# Designing a minibinder against the aspartate carbamoyltransferase regulatory chain

A leucine in the middle of a short hydrophobic β-strand is the landmark of this site on the regulatory chain of aspartate carbamoyltransferase. The strand offers a partner both backbone hydrogen bonds and nonpolar side chains, with a helix and several polar loops nearby. The binder is a 94-residue miniprotein.

Target sequence: MSELKVKAIKDGTVIDHIPAGKGLKVIDILHLNRSNGVLLLASNVESGKLGRKDIVKVEDRFLDEDEVNRIALIAPSATVNIVKDYRVVEKFKVRIPDEITGILRCANPNCVSNHEYTVPRFHVLSRNPLKVRCHYCERTMEGEEITNNL

Starting binder: GITREELEEMMEEMREEMMEEFGIEDFEVESLTIFMYDDPDGESSDEDSFTVSFGNQSVTAPRSNVAPLRGTSNGEPMLFMRIVTDADAAARQQ

Predicted structure:
């Protein structure tokens, strides 16, 4: 059985191959619930590649790589399709950059980034398993420490 | 409120729409929840919002029309959800 084809939108972004159960968090991280237009979510859909997946469609918003890399921590398998006039004009995969800024809080409550208006910064130590180190206090974080602090 | 028959008709229409939109061939509806932005009578609050949850994830959609449709496909729970944003709701008010 071939994988079911997802219907194109006129203009906007389709985020496909989101790990099942993460689509609501993707919407939250990218603030898609505050965009003009219509937002659609299908959660826990069959996927040939992932077994199960979530799919998000947002009308009239065109995400770029810097925006989409914000979800790489929770949806590393995600692909982003930029659609114009019912055609995919750009397609790319999320990736975890070498340095993560802004979206991840340090798990050390004594870190300066939790007490000051300091942009959180993390250096990626490994990608499989994902491990990071805070720039300021050098606290390392992995697993649920990362996902619980997004 | 709406009648049971009206809700069942809306559920079937939404089911068909979402199956076509996402290319799903088999989906058994369990529930449809309808949250709609009502026209304020001069006392509306900007903090009117609701939260939709599925598994251990959630999203809050302030001043939006939202219709989560829950069901199963091949014995697995599924959620379809449509959010219409505050900007679209305000545009429809004029």
């Amino acid at each position: 059985m071939s994988e079911l084809k997802v219907k194109a939108i006129k203009d906007g972004t389709v985020i496909d191959h989101i790990p099942a159960g993460k689509g609501l968090k993707v919407i939250d991280i990218l603030h898609l619930n505050r965009s003009n237009g219509v937002l659609l979510l299908a959660s826990n859909v069959e996927s040939g590649k992932l077994g199960r997946k979530d799919i998000v469609k947002v009308e009239d918003r065109f995400l770029d790589e810097d925006e989409v890399n914000r979800i790489a921590l929770i949806a590393p398998s995600a692909t982003v399709n930029i659609v114009k006039d019912y055609r995919v004009v750009e397609k790319f995969k999320v990736r975890i950059p070498d340095e993560i800024t802004g979206i991840l809080r340090c798990a050390n409550p004594n870190c300066v980034s939790n007490h000051e208006y300091t942009v959180p910064r993390f250096h990626v130590l490994s990608r499989n398993p994902l491990k990071v180190r805070c720039h300021y206090c050098e606290r390392t974080m992995e697993g649920e420490e990362i996902t619980n602090n997004l | 409120g709406i009648t049971r028959e009206e809700l069942e008709e809306m559920m079937e229409e939404m089911r068909e729409e979402m199956m076509e939109e996402f290319g799903i061939e088999d989906f058994e509806v369990e529930s449809l929840t309808i949250f709609m932005y009502d026209d304020p009578d001069g006392e509306s609050s900007d903090e009117d919002s609701f939260t939709v949850s599925f598994g251990n994830q959630s999203v809050t959609a302030p001043r939006s029309n939202v219709a989560p449709l829950r069901g199963t496909s091949n014995g697995e729970p599924m959620l379809f959800m449509r959010i219409v944003t505050d900007a679209d709701a305000a545009a429809r008010q004029q």

In the starting model, binder strand 5 pairs with the target strand around that leucine, Leu40, through backbone hydrogen bonds to Leu39, Leu41 and Ser43. Binder helix 1 lies against the target's Leu40, Ala42 and Ile55, while binder strand 3 meets Leu24 in the target helix.

All structures and outcomes here come from computer prediction, with nothing measured in the laboratory. Each mutant is made from, and compared with, the best design up to that point, called the parent sequence.

## Strand 5 and the end of helix 1

The replacement Phe80→Leu is predicted to improve binding. Position 80 lies in binder strand 5, and both side chains rest against target Ala42. The contact itself does not explain the gain, although a smaller, more flexible side chain may fit more easily beside the paired strands. Leu80 enters the parent sequence.

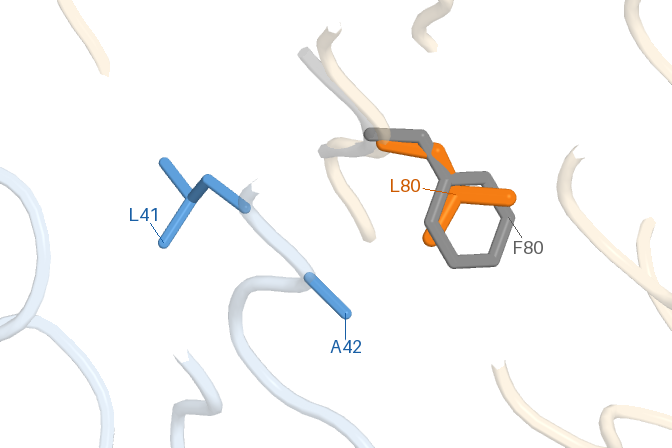
Phe80→Leu beside target Leu41 and Ala42, with the old side chain in gray, the new one in orange and target residues in blue. Here and below, any dashes link polar atoms that lie close in one sampled model; the text counts only contacts that most of the models share.

A mutant combining Glu20→His and Ile83→Ala comes out behind in the prediction and is dropped. In binder helix 1, Glu20 forms a salt bridge with target Lys7, whereas histidine merely touches it. In strand 5, Ala83 keeps the isoleucine's backbone hydrogen bond and contact with target Leu39, but has less nonpolar surface to offer. Either the lost charge pair or the thinner packing could be responsible.

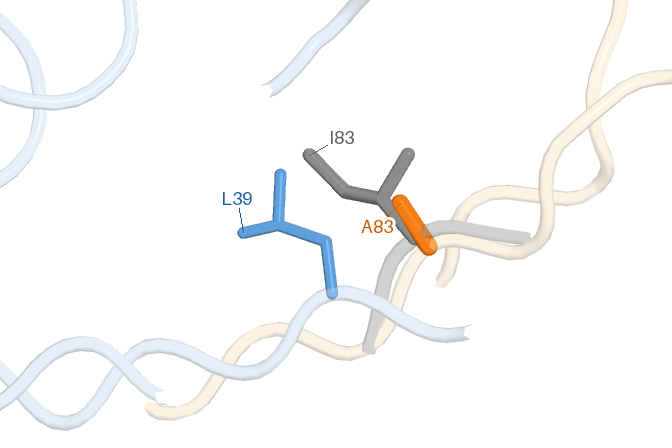
Ile83→Ala next to target Leu39.

With Phe22→Pro, the design ranks far worse. The phenylalanine reaches from binder helix 1 into a patch formed by the target's Leu40, Leu41, Ala42, Ile55 and Lys57. The proline mutant cannot be placed reliably on the target. Proline removes the aromatic ring and also lacks the backbone NH used in helical hydrogen bonding, so both packing and local shape may suffer. Phe22 stays.

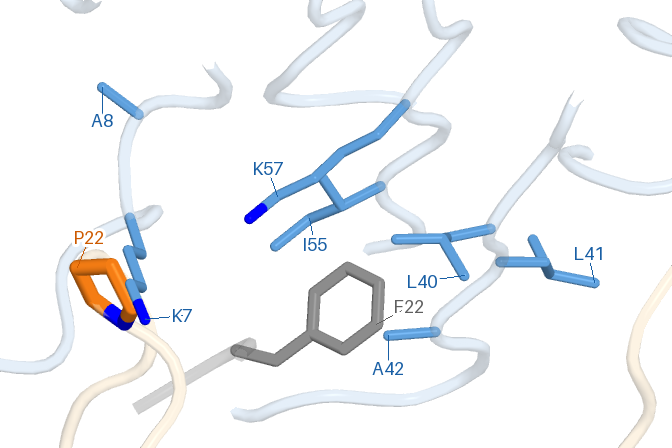
Phe22→Pro, overlaid on the parent's pose, near target Leu40, Leu41, Ala42, Ile55 and Lys57.

Gly23→Glu is predicted to be tolerated, with no real change in rank. This glycine, in the binder loop after helix 1, only grazes target Leu4 and Lys5, and the glutamate finds no lasting partner. A nearby lysine is evidently no guarantee of a salt bridge. The parent sequence keeps glycine.

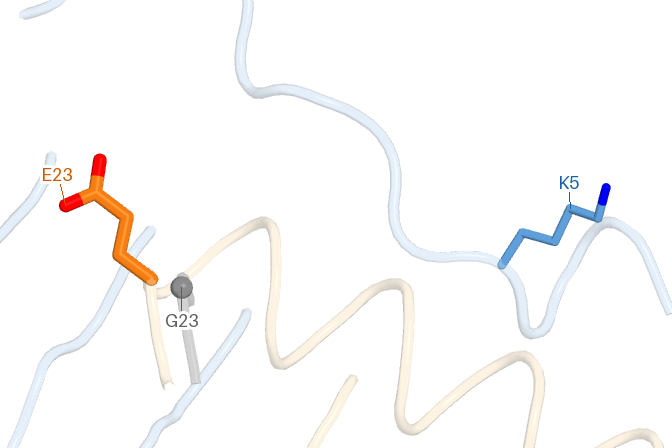
Gly23→Glu near target Lys5.

The modelled interface deteriorates with Leu79→Phe, which is not kept. Both residues make the strand 5 backbone hydrogen bond to target Ser43, and the ring adds packing against target Leu41 and Ser43. Elsewhere, binder Met81 gains contact with target Leu24, but binder Glu21 and Phe54 lose their packing on target Lys57 and Asn44, respectively. The bulkier side chain may win its contacts at the expense of the surrounding fit.

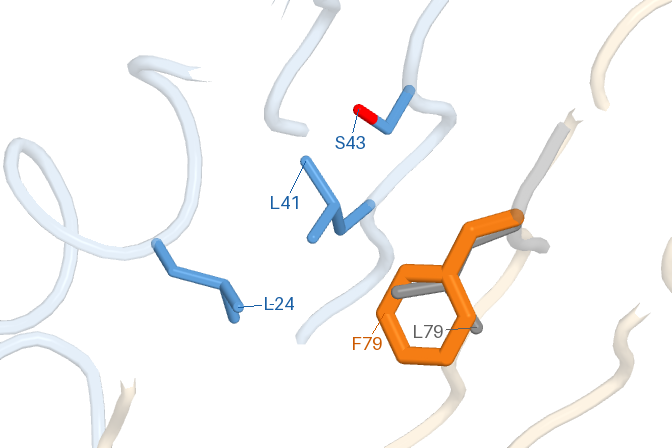
Leu79→Phe among target Leu24, Leu41 and Ser43.

Pairing Phe22→Ala with Leu79→Phe puts the mutant far behind in the prediction. The binder shifts, leaving Ala22 away from the phenylalanine's patch and just brushing target Leu24 and Lys25. Binder Glu21 loses its salt bridge to target Lys57, although Phe79 still bonds to target Ser43. Because Leu79→Phe alone costs less, the additional damage points to the missing ring at position 22. Neither replacement is retained.

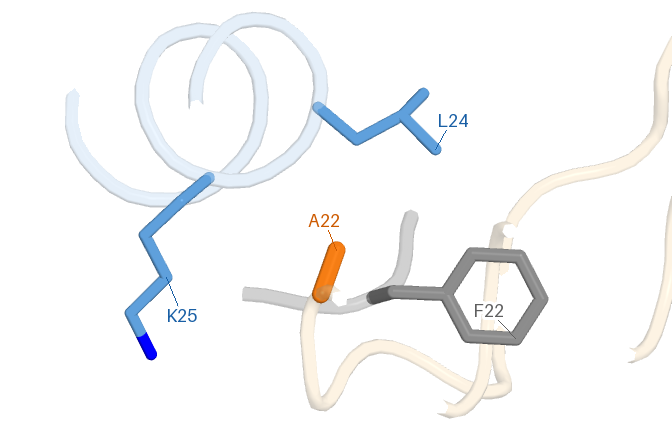
Phe22→Ala near target Leu24 and Lys25, with the parent binder overlaid on the new pose.

Together, Glu21→Asp and Ile83→Val are predicted to impair binding severely, and both are discarded. Binder Glu21 lies against target Leu40 and forms a salt bridge with Lys57. The shorter aspartate loses both interactions, though it has backbone-mediated hydrogen bonds with target Lys7 and Lys57. Val83 preserves the pairing with target Leu39, but beyond it binder Val84 lets go of target Val38, and binder Thr85 of target Ser35 and Gly37. Each replacement removes just one carbon, yet the combination appears to loosen both the helix and the end of the strand.

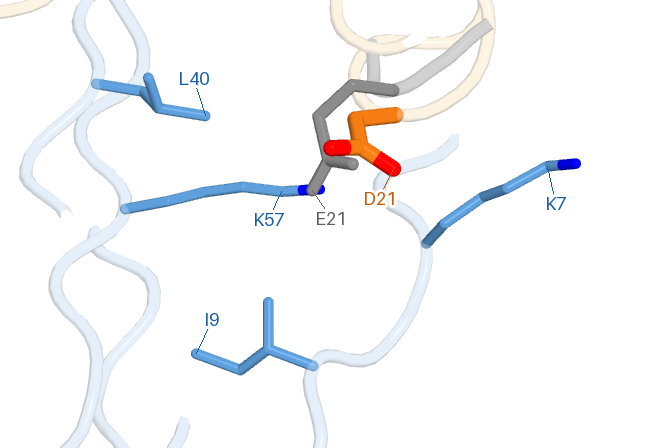
Glu21→Asp with target Lys7, Ile9, Leu40 and Lys57.

## Strand 3 and the flanks of the paired strand

The mutant carrying Ala61→Leu and Asn74→Arg ranks far worse and is set aside. In the parent sequence, Ala61 of strand 3 sits at the fringe of target Asn33, and the loop residue Asn74 hydrogen-bonds to target Glu46. Arginine might seem a natural partner for that glutamate, but the prediction yields no dependable arrangement of the complex, so the cause cannot be traced to either position.

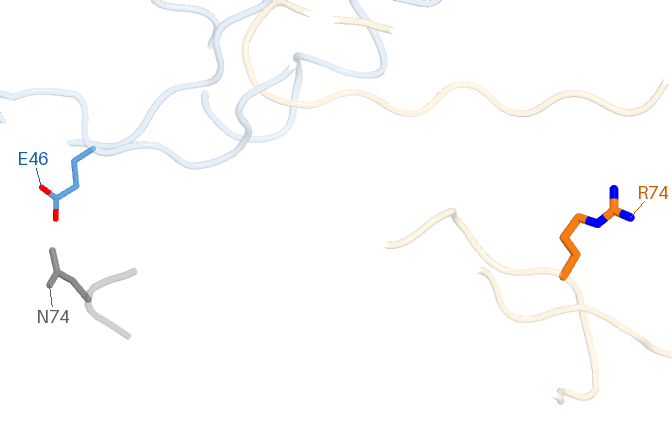
Asn74→Arg, overlaid on the parent's pose, beside target Glu46.

Met14→Phe with Val59→Met comes out ahead in the prediction. In binder strand 3, valine touches target Leu24, while the longer methionine also reaches Ile27, plausibly covering more of the target helix's nonpolar face. Binder Gln57 and Ala87 gain contacts with target Lys22 and Ser35, respectively. Position 14, in helix 1, has no consistent target contact before or after. The contacts make Met59 the likelier contributor, but the two effects are not separated. Both replacements join the parent sequence.

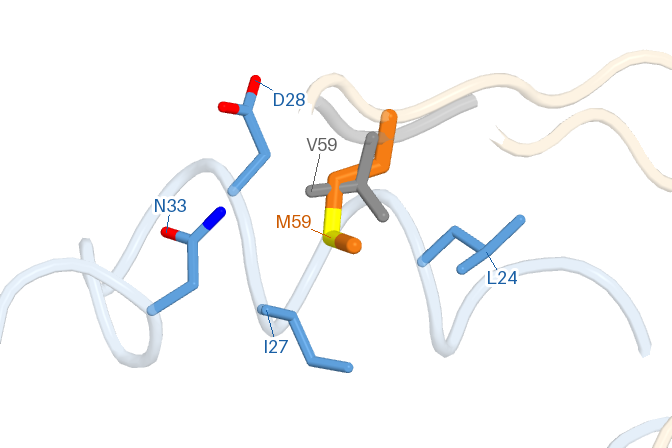
Val59→Met facing target Leu24, Ile27, Asp28 and Asn33.

Combining Phe22→Ser and Phe54→Met is predicted to be damaging. The small, polar Ser22 gives up the hydrophobic patch and only skims target Val45. In binder strand 2, Phe54 rests on target Ser43 and Asn44, whereas methionine makes only glancing contacts. Helix 1 also resettles, bringing binder Phe14 onto target Leu40 and Leu41 and moving binder Met18 from target Leu40 to Ala42. These new contacts apparently do not make up the loss, and both phenylalanines remain.

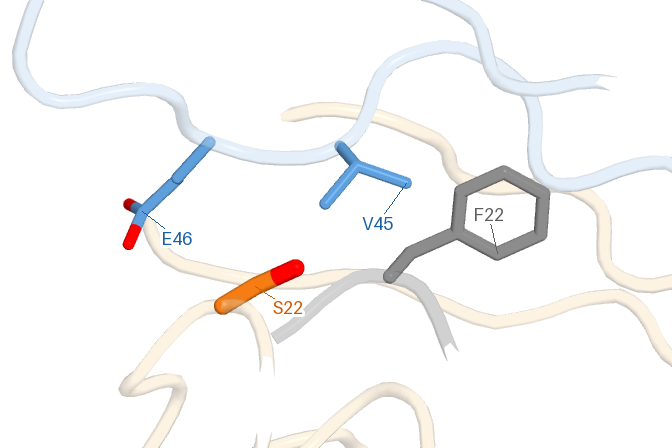
Phe22→Ser near target Val45 and Glu46, with the parent binder overlaid on the new pose.

The modelled interface deteriorates sharply with Ile24→Ser and Glu76→Arg, so neither goes forward. Beforehand, the binder's loop residue Ile24 lightly touches target Leu4 and Val45, and Glu76 in strand 5 lies against target Arg52. The mutant has no trustworthy docked position. Repulsion between the arginines is a reasonable guess, though losing a hydrophobic loop residue could also matter.

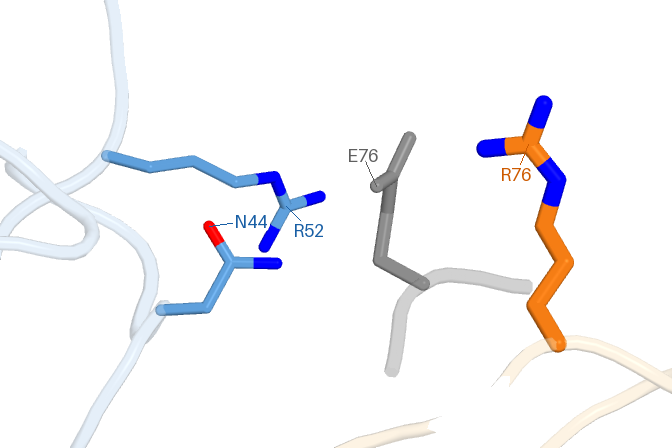
Glu76→Arg, overlaid on the parent's pose, with target Asn44 and Arg52.

Phe22→Trp together with Gln57→Asn falls far behind in the prediction. Tryptophan retains the phenylalanine's partners and adds target Leu4 and Val6. In binder strand 3, Gln57 hydrogen-bonds to the backbone of target Gly21 and Lys25, whereas the shorter asparagine bonds to target Asn44 instead. Binder Ala87 also loses its packing on target Ser35 and its hydrogen bond to Asn36. The larger ring, the lost grip on the target helix, or both may be at fault. The parent sequence is unchanged.

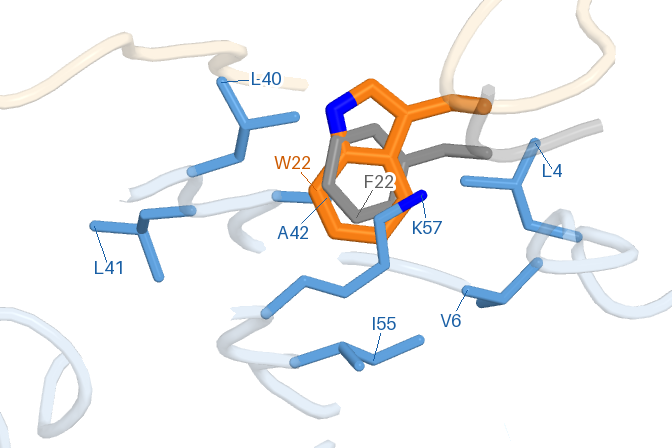
Phe22→Trp among target Leu4, Val6, Leu40, Leu41, Ala42, Ile55 and Lys57.

The Glu76→Gln mutant ranks about level with the parent sequence and is not adopted. Glutamine lies against target Arg52 just as glutamate does, which suggests that a negative charge is dispensable here when the side chain keeps a similar size and polarity.

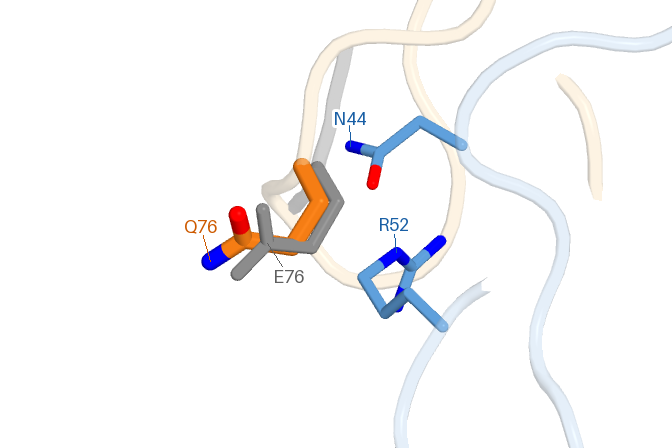
Glu76→Gln beside target Asn44 and Arg52.

## Along strand 5 and the face of helix 1

Met81→Lys plus Ala87→Lys is predicted to be highly damaging and is rejected. Binder Met81 sits mid-strand, where it both touches target Leu41 and pairs with its backbone. Ala87, in binder helix 2, nestles against the target loop at Ser35 and Asn36. With the lysines, no convincing complex emerges. Burying a charge beside a leucine or crowding the loop could each account for this.

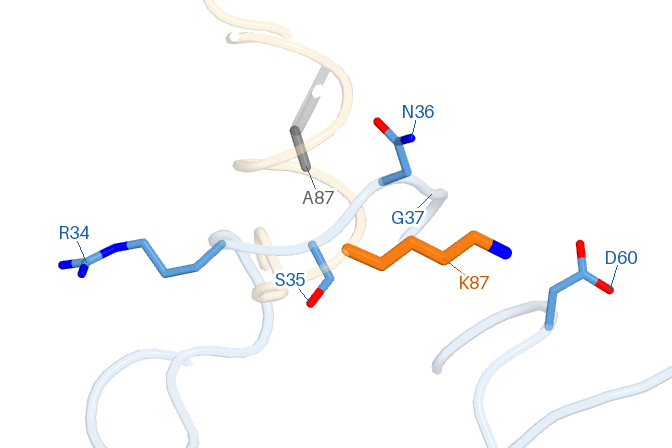
Ala87→Lys, overlaid on the parent's pose, near target Arg34, Ser35, Asn36, Gly37 and Asp60.

With Gln57→Asp and Arg82→Ile, the modelled interface improves. Asp57 gives up the glutamine's hydrogen bonds and is left only loosely in touch with the start of the target helix. In strand 5, Ile82 contacts target Leu40 as arginine does, but is nonpolar and β-branched, qualities suited to a strand lying against leucine. Helix 1 rearranges too: binder Met10 meets target Val38 and binder Phe14 meets target Leu40 and Leu41, while binder Met18 and Glu21 leave Leu40. A better hydrophobic cluster may outweigh the lost hydrogen bonds, although neither replacement is tested alone. Both pass into the parent sequence.

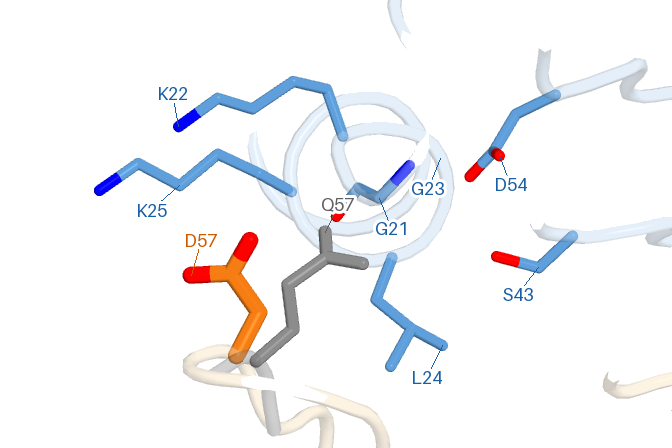
Gln57→Asp near target Gly21, Lys22, Leu24 and Lys25.

Met10→Gln with Phe22→Leu leaves predicted binding essentially unchanged. In helix 1, Gln10 retains only a trace of the methionine's contact with target Val38. Binder Phe22 now lies on target Val45, Lys53 and Ile55, and leucine keeps the Val45 contact. With Phe14 covering target Leu40, a smaller hydrophobic residue at position 22 may be enough. The parent sequence keeps Met10 and Phe22.

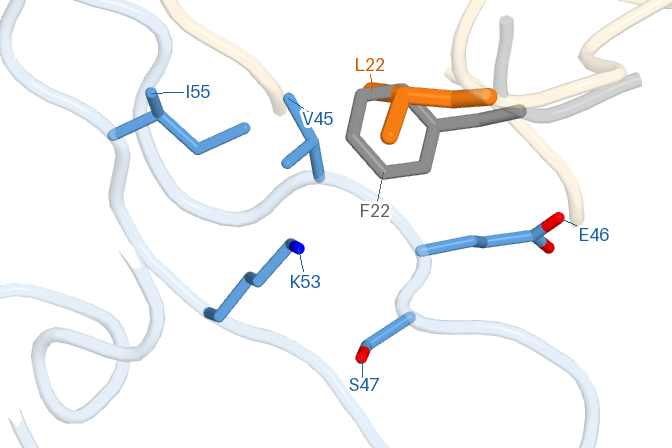
Phe22→Leu with target Val45, Glu46, Ser47, Lys53 and Ile55.

The neighbouring replacements Met78→Leu and Leu79→Phe rank worse and are not carried forward. Leu78 maintains the methionine's contact with target Val45, and Phe79 again adds packing on target Leu41 and Ser43. However, binder Phe54 again loses target Asn44, and binder Ser73 and Asn74 lose their hydrogen bonds to target Arg52 and Glu46, respectively. The pattern resembles that of Leu79→Phe alone, though Leu78 may contribute.

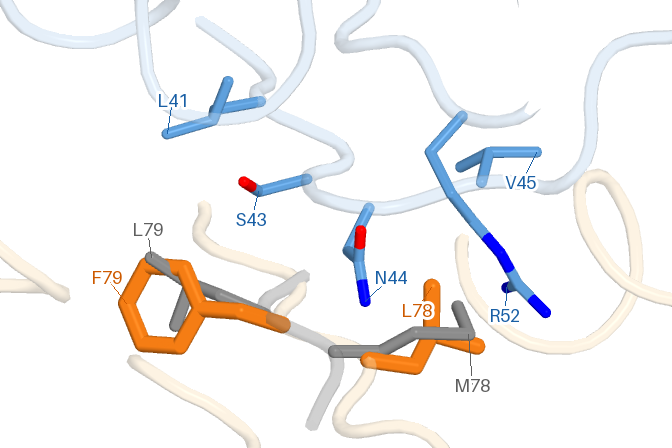
Met78→Leu and Leu79→Phe alongside target Leu41, Ser43, Asn44, Val45 and Arg52.

## The whole interface

The best design overall carries Met14→Phe, Gln57→Asp, Val59→Met, Phe80→Leu and Arg82→Ile. It ranks far better than the starting binder, and its interface is predicted with confidence.

Final binder: GITREELEEMMEEFREEMMEEFGIEDFEVESLTIFMYDDPDGESSDEDSFTVSFGNDSMTAPRSNVAPLRGTSNGEPMLLMIIVTDADAAARQQ

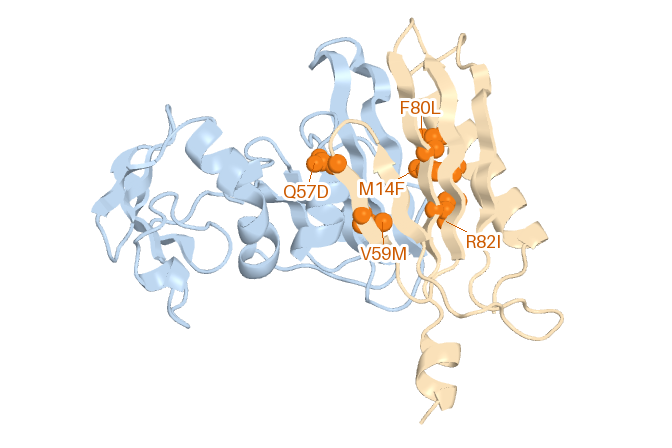
The final complex, with the target in pale blue, the binder in pale orange and side chains that differ from the start as orange spheres.

The predictions favor a binder that pairs with the target strand, using the backbones of positions 79, 81, 83 and 85 to hydrogen-bond with target Ser43, Leu41, Leu39 and Gly37. The preferred side chains along this stretch are nonpolar and non-aromatic: Leu79, Leu80, Met81, Ile82 and Ile83. Leucine ranks above phenylalanine at both 79 and 80, each shown by a single replacement.

Around that strand, the favored design covers the target's hydrophobic surface. Binder Phe14 lies over target Leu40 and Leu41, and binder Met59 spans target Leu24 and Ile27, though these arrive together and their separate value is unknown. Binder position 22 does best with a substantial hydrophobic residue, either phenylalanine or, in the later arrangement, leucine. At the polar rim, binder Asn74 bonds to target Glu46, and position 76 accepts glutamate or glutamine beside target Arg52.

The clearest things to avoid are proline or alanine at binder position 22 and phenylalanine at 79. Paired replacements give less direct warnings against serine or tryptophan at 22, shorter side chains at 21 and 83, and positive charges at 74, 76, 81 and 87. In these models, extra contacts at one residue are no assurance of a gain, so each replacement is best judged by how the whole interface settles around it.